Side-chain changes in a minibinder against the Kingella kingae arginine repressor

The target is a protein annotated as the arginine repressor of Kingella kingae, possibly a single domain of it. Its site combines a largely hydrophobic helix with neighboring loops and strands.

Target sequence: MAWLREILNKQPNIEVTEQGIVNRSMYQYNQLIEWQDINAFELRHYGQYMIIVHTKQPEKYLVQLKAMPHFIAYLNKMTCGQTIFLVLAGYDERTATIFMDYLQEQLTQFQAA

Starting binder, 67 residues: SQQEKDMIALISFKIRRLLKKFNMPENPSLEQAEKVVREAARKAGVTDPEVIEKVIRIAKEILKADQ

Predicted structure:
């Protein structure tokens, strides 16, 4: 298994920045999810690993979407109460857990600052 | 119900994969959206017609509202 930096570099659809997470892993989606809006991360498996981003403002990120992205995000909210999923295509459980732990560390560092 | 939510979630994740695979436009026709939902349901193994029709209605309502 690739070590942490190699894992991060091989996930081009999810970018961690100083301001938050840029999510390009959902269809026609390119949103910055700001750290101050994030409460927690939850790992799920629906045929592939995904991280549910628990946000304080799910409607903020839903109203920015149109057409099929809006529809997909609406279904996500309807089924689990959250609109933002980070899709971890091709990850096994160990790699997905390492990535989620990394995101949690970044969130914790932001909250401590 | 939780069973209905699980079926809808399965359909939703298959929709995402189909849209990426076929590079489908962000603003498809209502007919195209219905075809995608039906194919996603088939690939997800969801056969309950009430669930499938509910997801199709939601797709059409959102696409109409966003135009």
């Amino acid at each position: 298994m690739a070590w942490l930096r190699e894992i991060l570099n091989k996930q081009p659809n999810i970018e961690v920045t100083e301001q938050g997470i840029v999510n390009r892993s959902m269809y026609q989606y390119n949103q910055l999810i700001e750290w101050q809006d994030i409460n927690a991360f939850e790992l799920r498996h629906y045929g592939q690993y995904m991280i549910i981003v628990h946000t304080k403002q799910p409607e903020k990120y839903l109203v920015q979407l149109k057409a099929m992205p809006h529809f997909i995000a609406y279904l996500n909210k309807m089924t689990c109460g959250q609109t933002i999923f980070l899709v971890l295509a091709g990850y096994d459980e160990r790699t997905a857990t390492i990535f989620m732990d990394y995101l949690q560390e970044q969130l914790t560092q932001f909250q401590a600052a | 119900s939780q069973q209905e939510k699980d079926m809808i979630a399965l359909i939703s994740f298959k929709i995402r994969r189909l849209l990426k695979k076929f590079n489908m436009p962000e603003n498809p026709s209502l007919e195209q959206a219905e075809k995608v939902v039906r194919e996603a349901a088939r690939k997800a193994g969801v056969t309950d017609p009430e669930v499938i029709e509910k997801v199709i209605r939601i797709a059409k309502e959102i696409l109409k509202a966003d135009q």

All structures and outcomes described here are computed predictions, plausible but untested by experiment.

At the start, binder helices 1 and 3 lie against the target helix bearing F71, L75 and T79, while a binder loop hydrogen-bonds to target Y27 and M68. Each mutant is made from, and compared with, the best design so far, called the template.

The first mutant carries V37→I in helix 2, and its predicted effect on binding is neutral. Valine and isoleucine both rest against target F71, and the extra carbon finds no new partner.

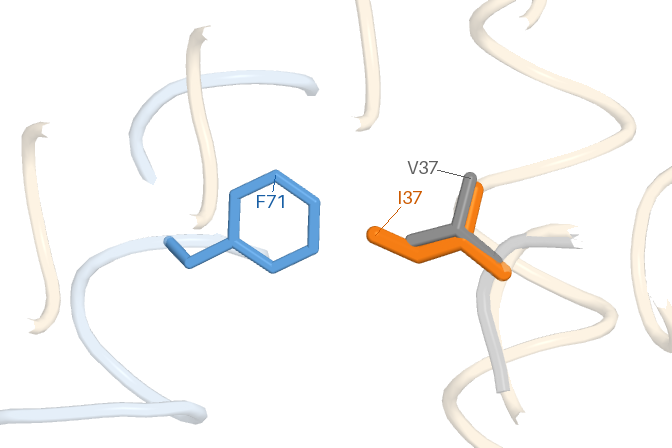
V37→I beside target F71, with the old side chain in gray, the new one in orange and target residues in blue. These views use one predicted model apiece and draw its polar contacts as dashes; some don't hold up in repeat predictions, and the text doesn't count them.

Engagement of the target by the F13→Y mutant is predicted to persist unchanged. This helix 1 phenylalanine lies against target Y46 and M50. Tyrosine keeps both, reaches target G47 and hydrogen-bonds to target Q48. The bond may only repay the cost of taking polar groups out of water, and the template keeps F13.

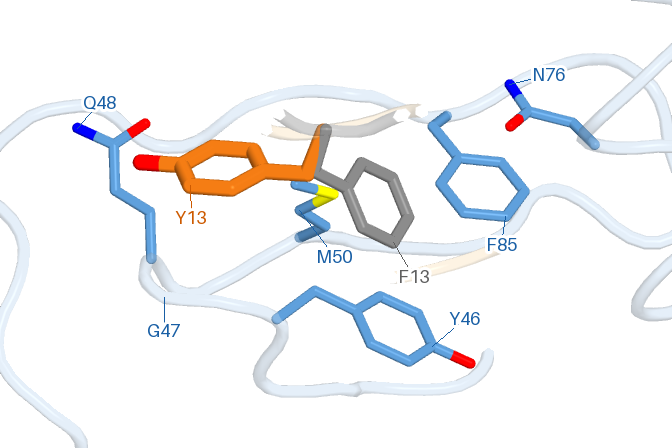
F13→Y with target Y46, G47, Q48 and M50.

Introduced into the template, E4→T produces no net change in computed binding. Neither side chain makes lasting contact with the target from this position early in helix 1.

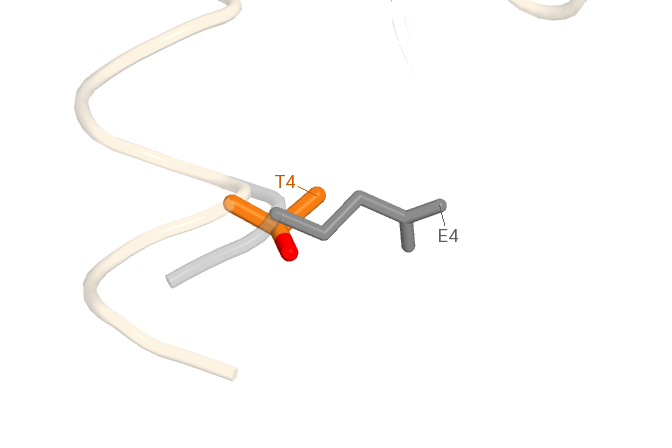
E4→T, with no target residue near enough to draw.

Relative to the template, K20→H does not alter the predicted association. From helix 1, lysine only grazes target N13, S25 and Y27, and histidine grazes Y27 alone, so little seems to be at stake.

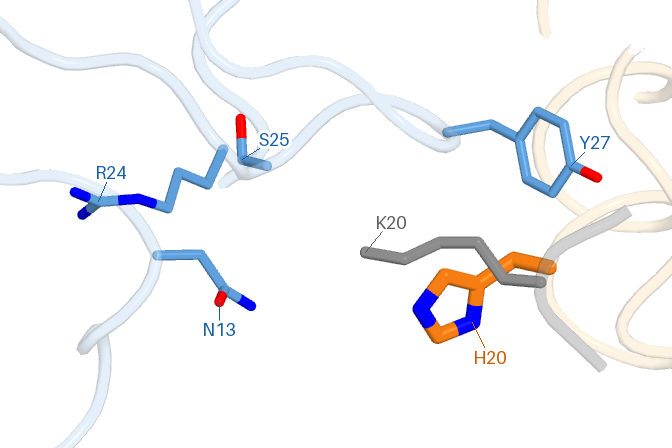
K20→H with target N13, R24, S25 and Y27.

Adding A59→V to helix 3 is expected to make binding no different. Alanine touches target F71, and valine also reaches target M68. The larger group fits but brings no evident benefit.

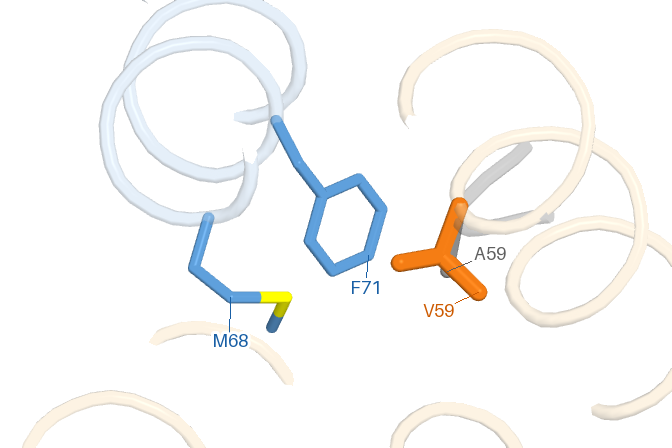
A59→V with target M68 and F71.

After M24→Q, the modelled interface is plausibly as stable as before. This loop position loses its backbone hydrogen bond to target Y27, while binder N23 gains a bond to target Q28, perhaps in compensation.

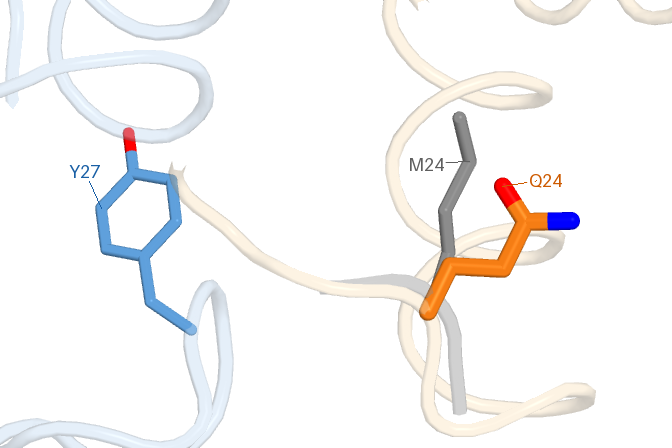
M24→Q beside target Y27.

The change D66→N, near the end of helix 3, is predicted to be neutral for binding. Aspartate hydrogen-bonds to target H70 and the backbone of target A67. Asparagine stays against target K66 and A67 but makes neither bond, and binder P25 loses its backbone bond to target Y27. The contacts do not explain why these losses are tolerated.

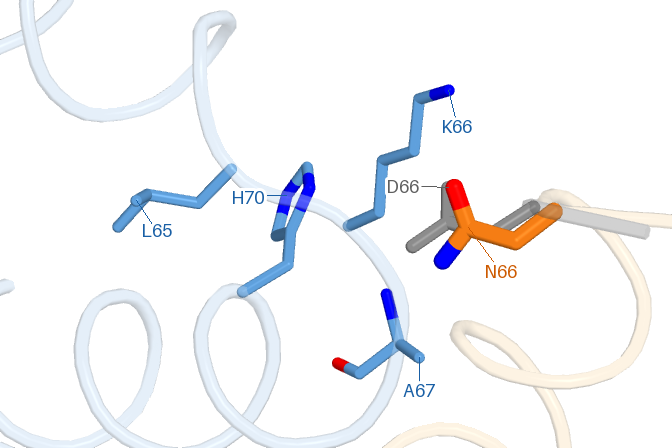
D66→N with target L65, K66, A67 and H70.

Predicted engagement holds steady in the R17→T mutant. Arginine at this helix 1 position has no stable target contact, and threonine merely brushes target Q48. Neighboring binder R16 loses its hydrogen bond to Q48, which suggests that this bond contributes little. The template is still the starting design.

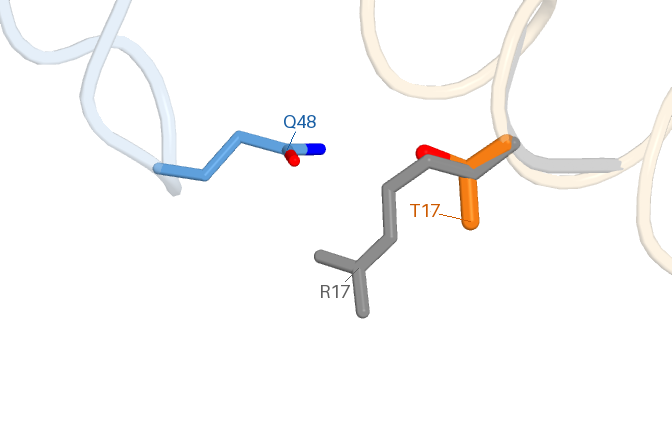
R17→T beside target Q48.

Placed in the template, I8→H produces a large loss in predicted binding. Isoleucine in helix 1 nestles against target L75 and T79, whereas the mutant cannot be positioned reliably on the target, so its contacts are unknown. A polar ring is probably a poor substitute for an aliphatic group on this patch. I8 stays.

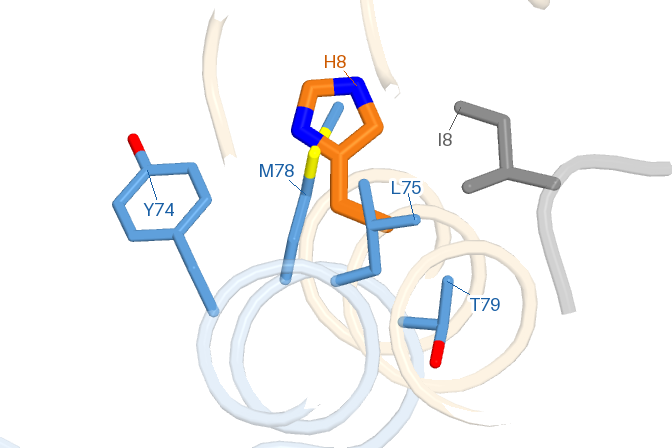
I8→H laid onto the template's pose, with target Y74, L75, M78 and T79.

Compared with the template, R16→N strengthens the predicted association. Arginine extends from helix 1 to target Q48 and V87. The shorter asparagine instead lies against target M26 and hydrogen-bonds to the backbone of target Y27. Elsewhere, binder K20 gains a bond to the backbone of target R24, and binder L10 and E26 settle against target Y46 and Y27, respectively. A compact amide is well suited to pairing with exposed backbone, and it may let the helix sit more snugly along this target loop. This mutant becomes the template.

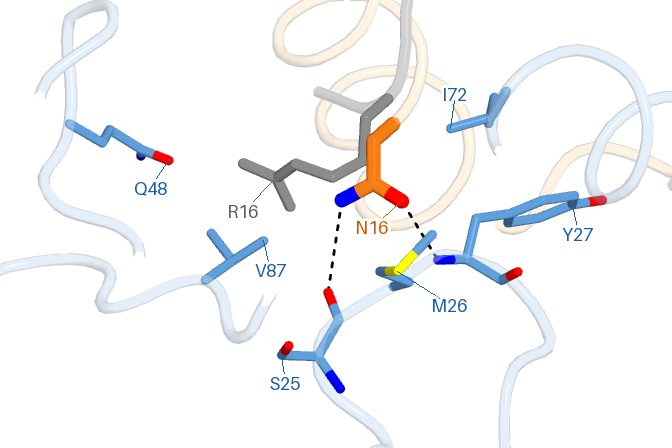
R16→N with target S25, M26, Y27, Q48 and V87.

Adding I62→A is expected to make binding much weaker. From helix 3, isoleucine spans the rings of target H70, F71 and Y74, but alanine reaches only F71. Binder E26 also loses contacts with target Y27 and P69, although binder N16 gains one with target I72. The loss of buried hydrophobic surface is the likely cause, and the template keeps I62.

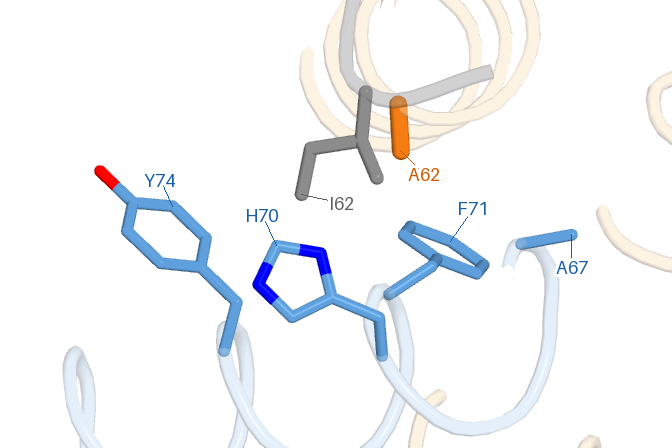
I62→A with target A67, H70, F71 and Y74.

With T47→S, the computed interface is about as stable as before. Neither threonine nor serine engages the target in a sustained way from this binder loop.

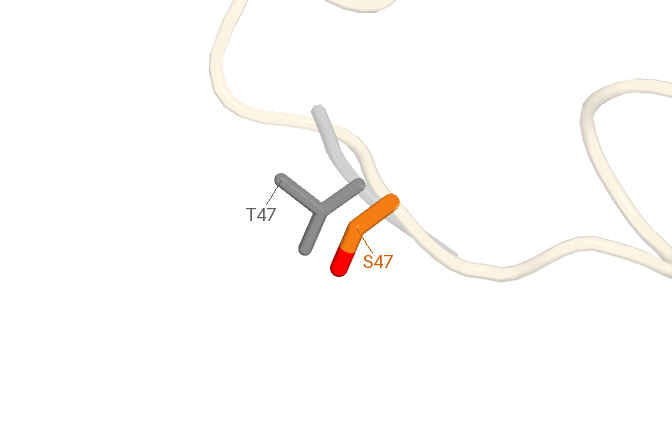
T47→S, with no target residue within drawing range.

For F13→A, the predicted effect on binding is favorable. In the current template, phenylalanine touches target Y46, M50 and F85, and alanine retains only M50. Binder V55 gains contact with target L75, while binder I8 loses contact with target M78. Since tyrosine's extra contacts bring no gain in the earlier template either, a ring here may contribute little, and removing it may let the helices settle better. The contacts alone do not establish this. The mutant, carrying N16 and A13, becomes the template.

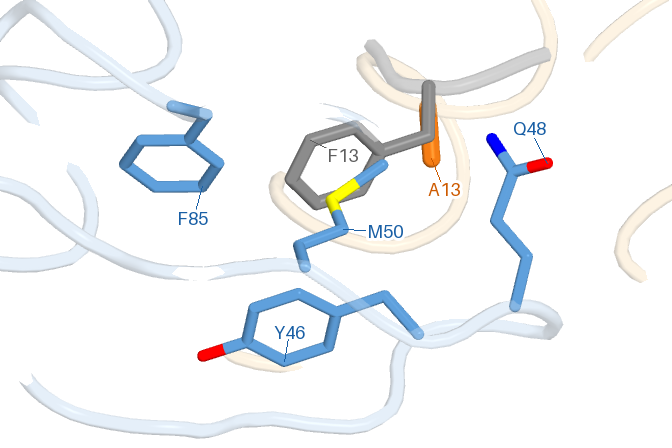
F13→A with target Y46, Q48, M50 and F85.

The L10→M mutant is predicted to engage the target as well as the template does. Both hydrophobic side chains reach from helix 1 to target Y46, apparently doing the same job, and leucine is retained.

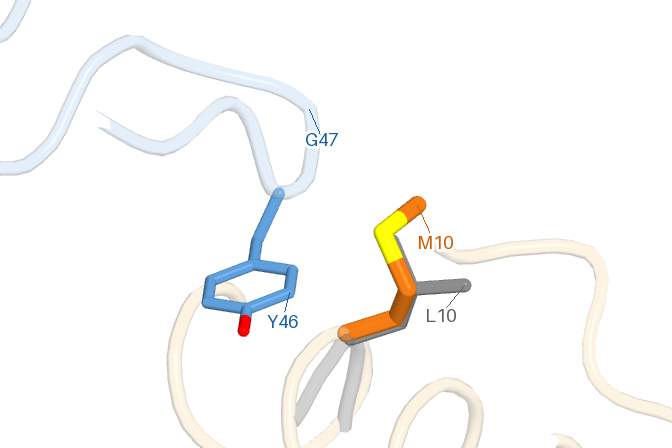
L10→M with target Y46 and G47.

Introducing I8→V yields no net change in predicted binding. Valine preserves the contacts with target L75 and T79. Set beside the histidine result, this suggests that aliphatic character matters more here than exact size. The template is unchanged.

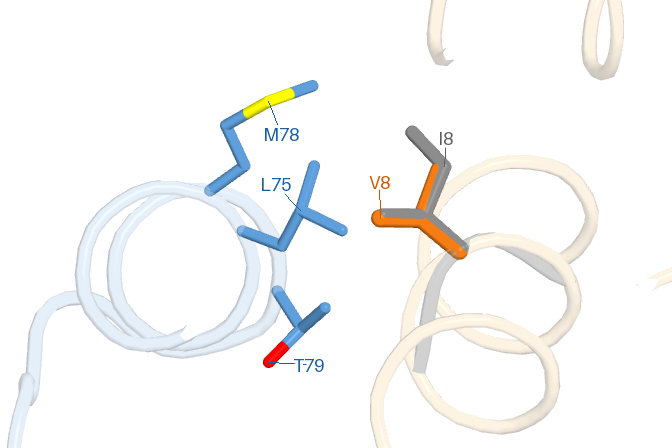
I8→V with target L75, M78 and T79.

Relative to the template, N16→Y greatly weakens the predicted association. Asparagine here touches target M26 and hydrogen-bonds to the backbone of target S25 and Y27. Tyrosine lies instead against target Q48 and V87, the partners of the original arginine. Binder K20 also loses its bonds to the backbone of target R24 and S25, along with its contact with target Y27. Both long side chains thus seem to miss a polar network that asparagine supports, and N16 stays.

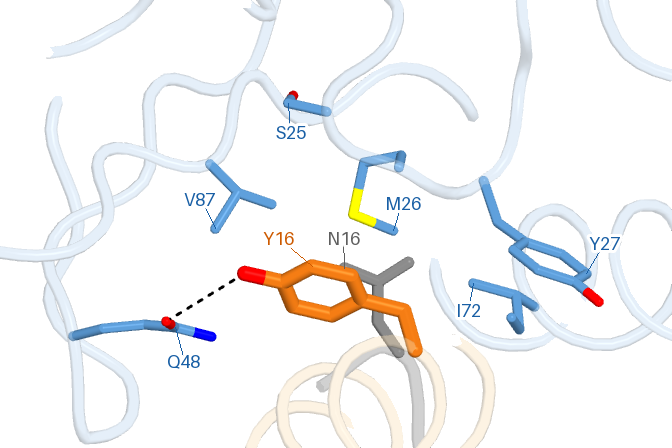
N16→Y with target S25, M26, Y27, Q48 and V87.

The best design overall carries R16→N and F13→A. It is predicted to bind far better than the starting design, and its interface is modelled with confidence.

Final binder: SQQEKDMIALISAKINRLLKKFNMPENPSLEQAEKVVREAARKAGVTDPEVIEKVIRIAKEILKADQ

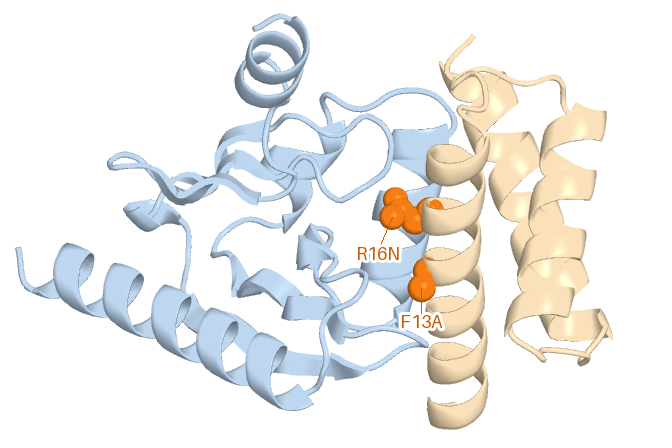
The final complex, with the target in pale blue, the binder in pale orange and the changed side chains, A13 and N16, as orange spheres.

Against this target, the predictions favor hydrophobic coverage of the helix that carries F71. Binder I8 meets target L75 and T79 and is best kept aliphatic, with valine serving equally well. Binder I62 appears to need enough nonpolar bulk to span target H70, F71 and Y74. Binder I15, V55 and I58 line the same surface, though their roles are untested. Along the target loop from R24 to Y27, the predictions favor hydrogen bonds to the backbone, made by a short amide at binder position 16 with support from binder K20. With that amide in place, alanine is preferred to phenylalanine at binder position 13, facing target M50.

The changes to avoid in the binder, according to the predictions, are histidine at position 8, truncation to alanine at 62, and long side chains such as arginine or tyrosine at 16. Slightly more bulk at 37 or 59 and the changes tried at the fringe of the interface offer no expected gain.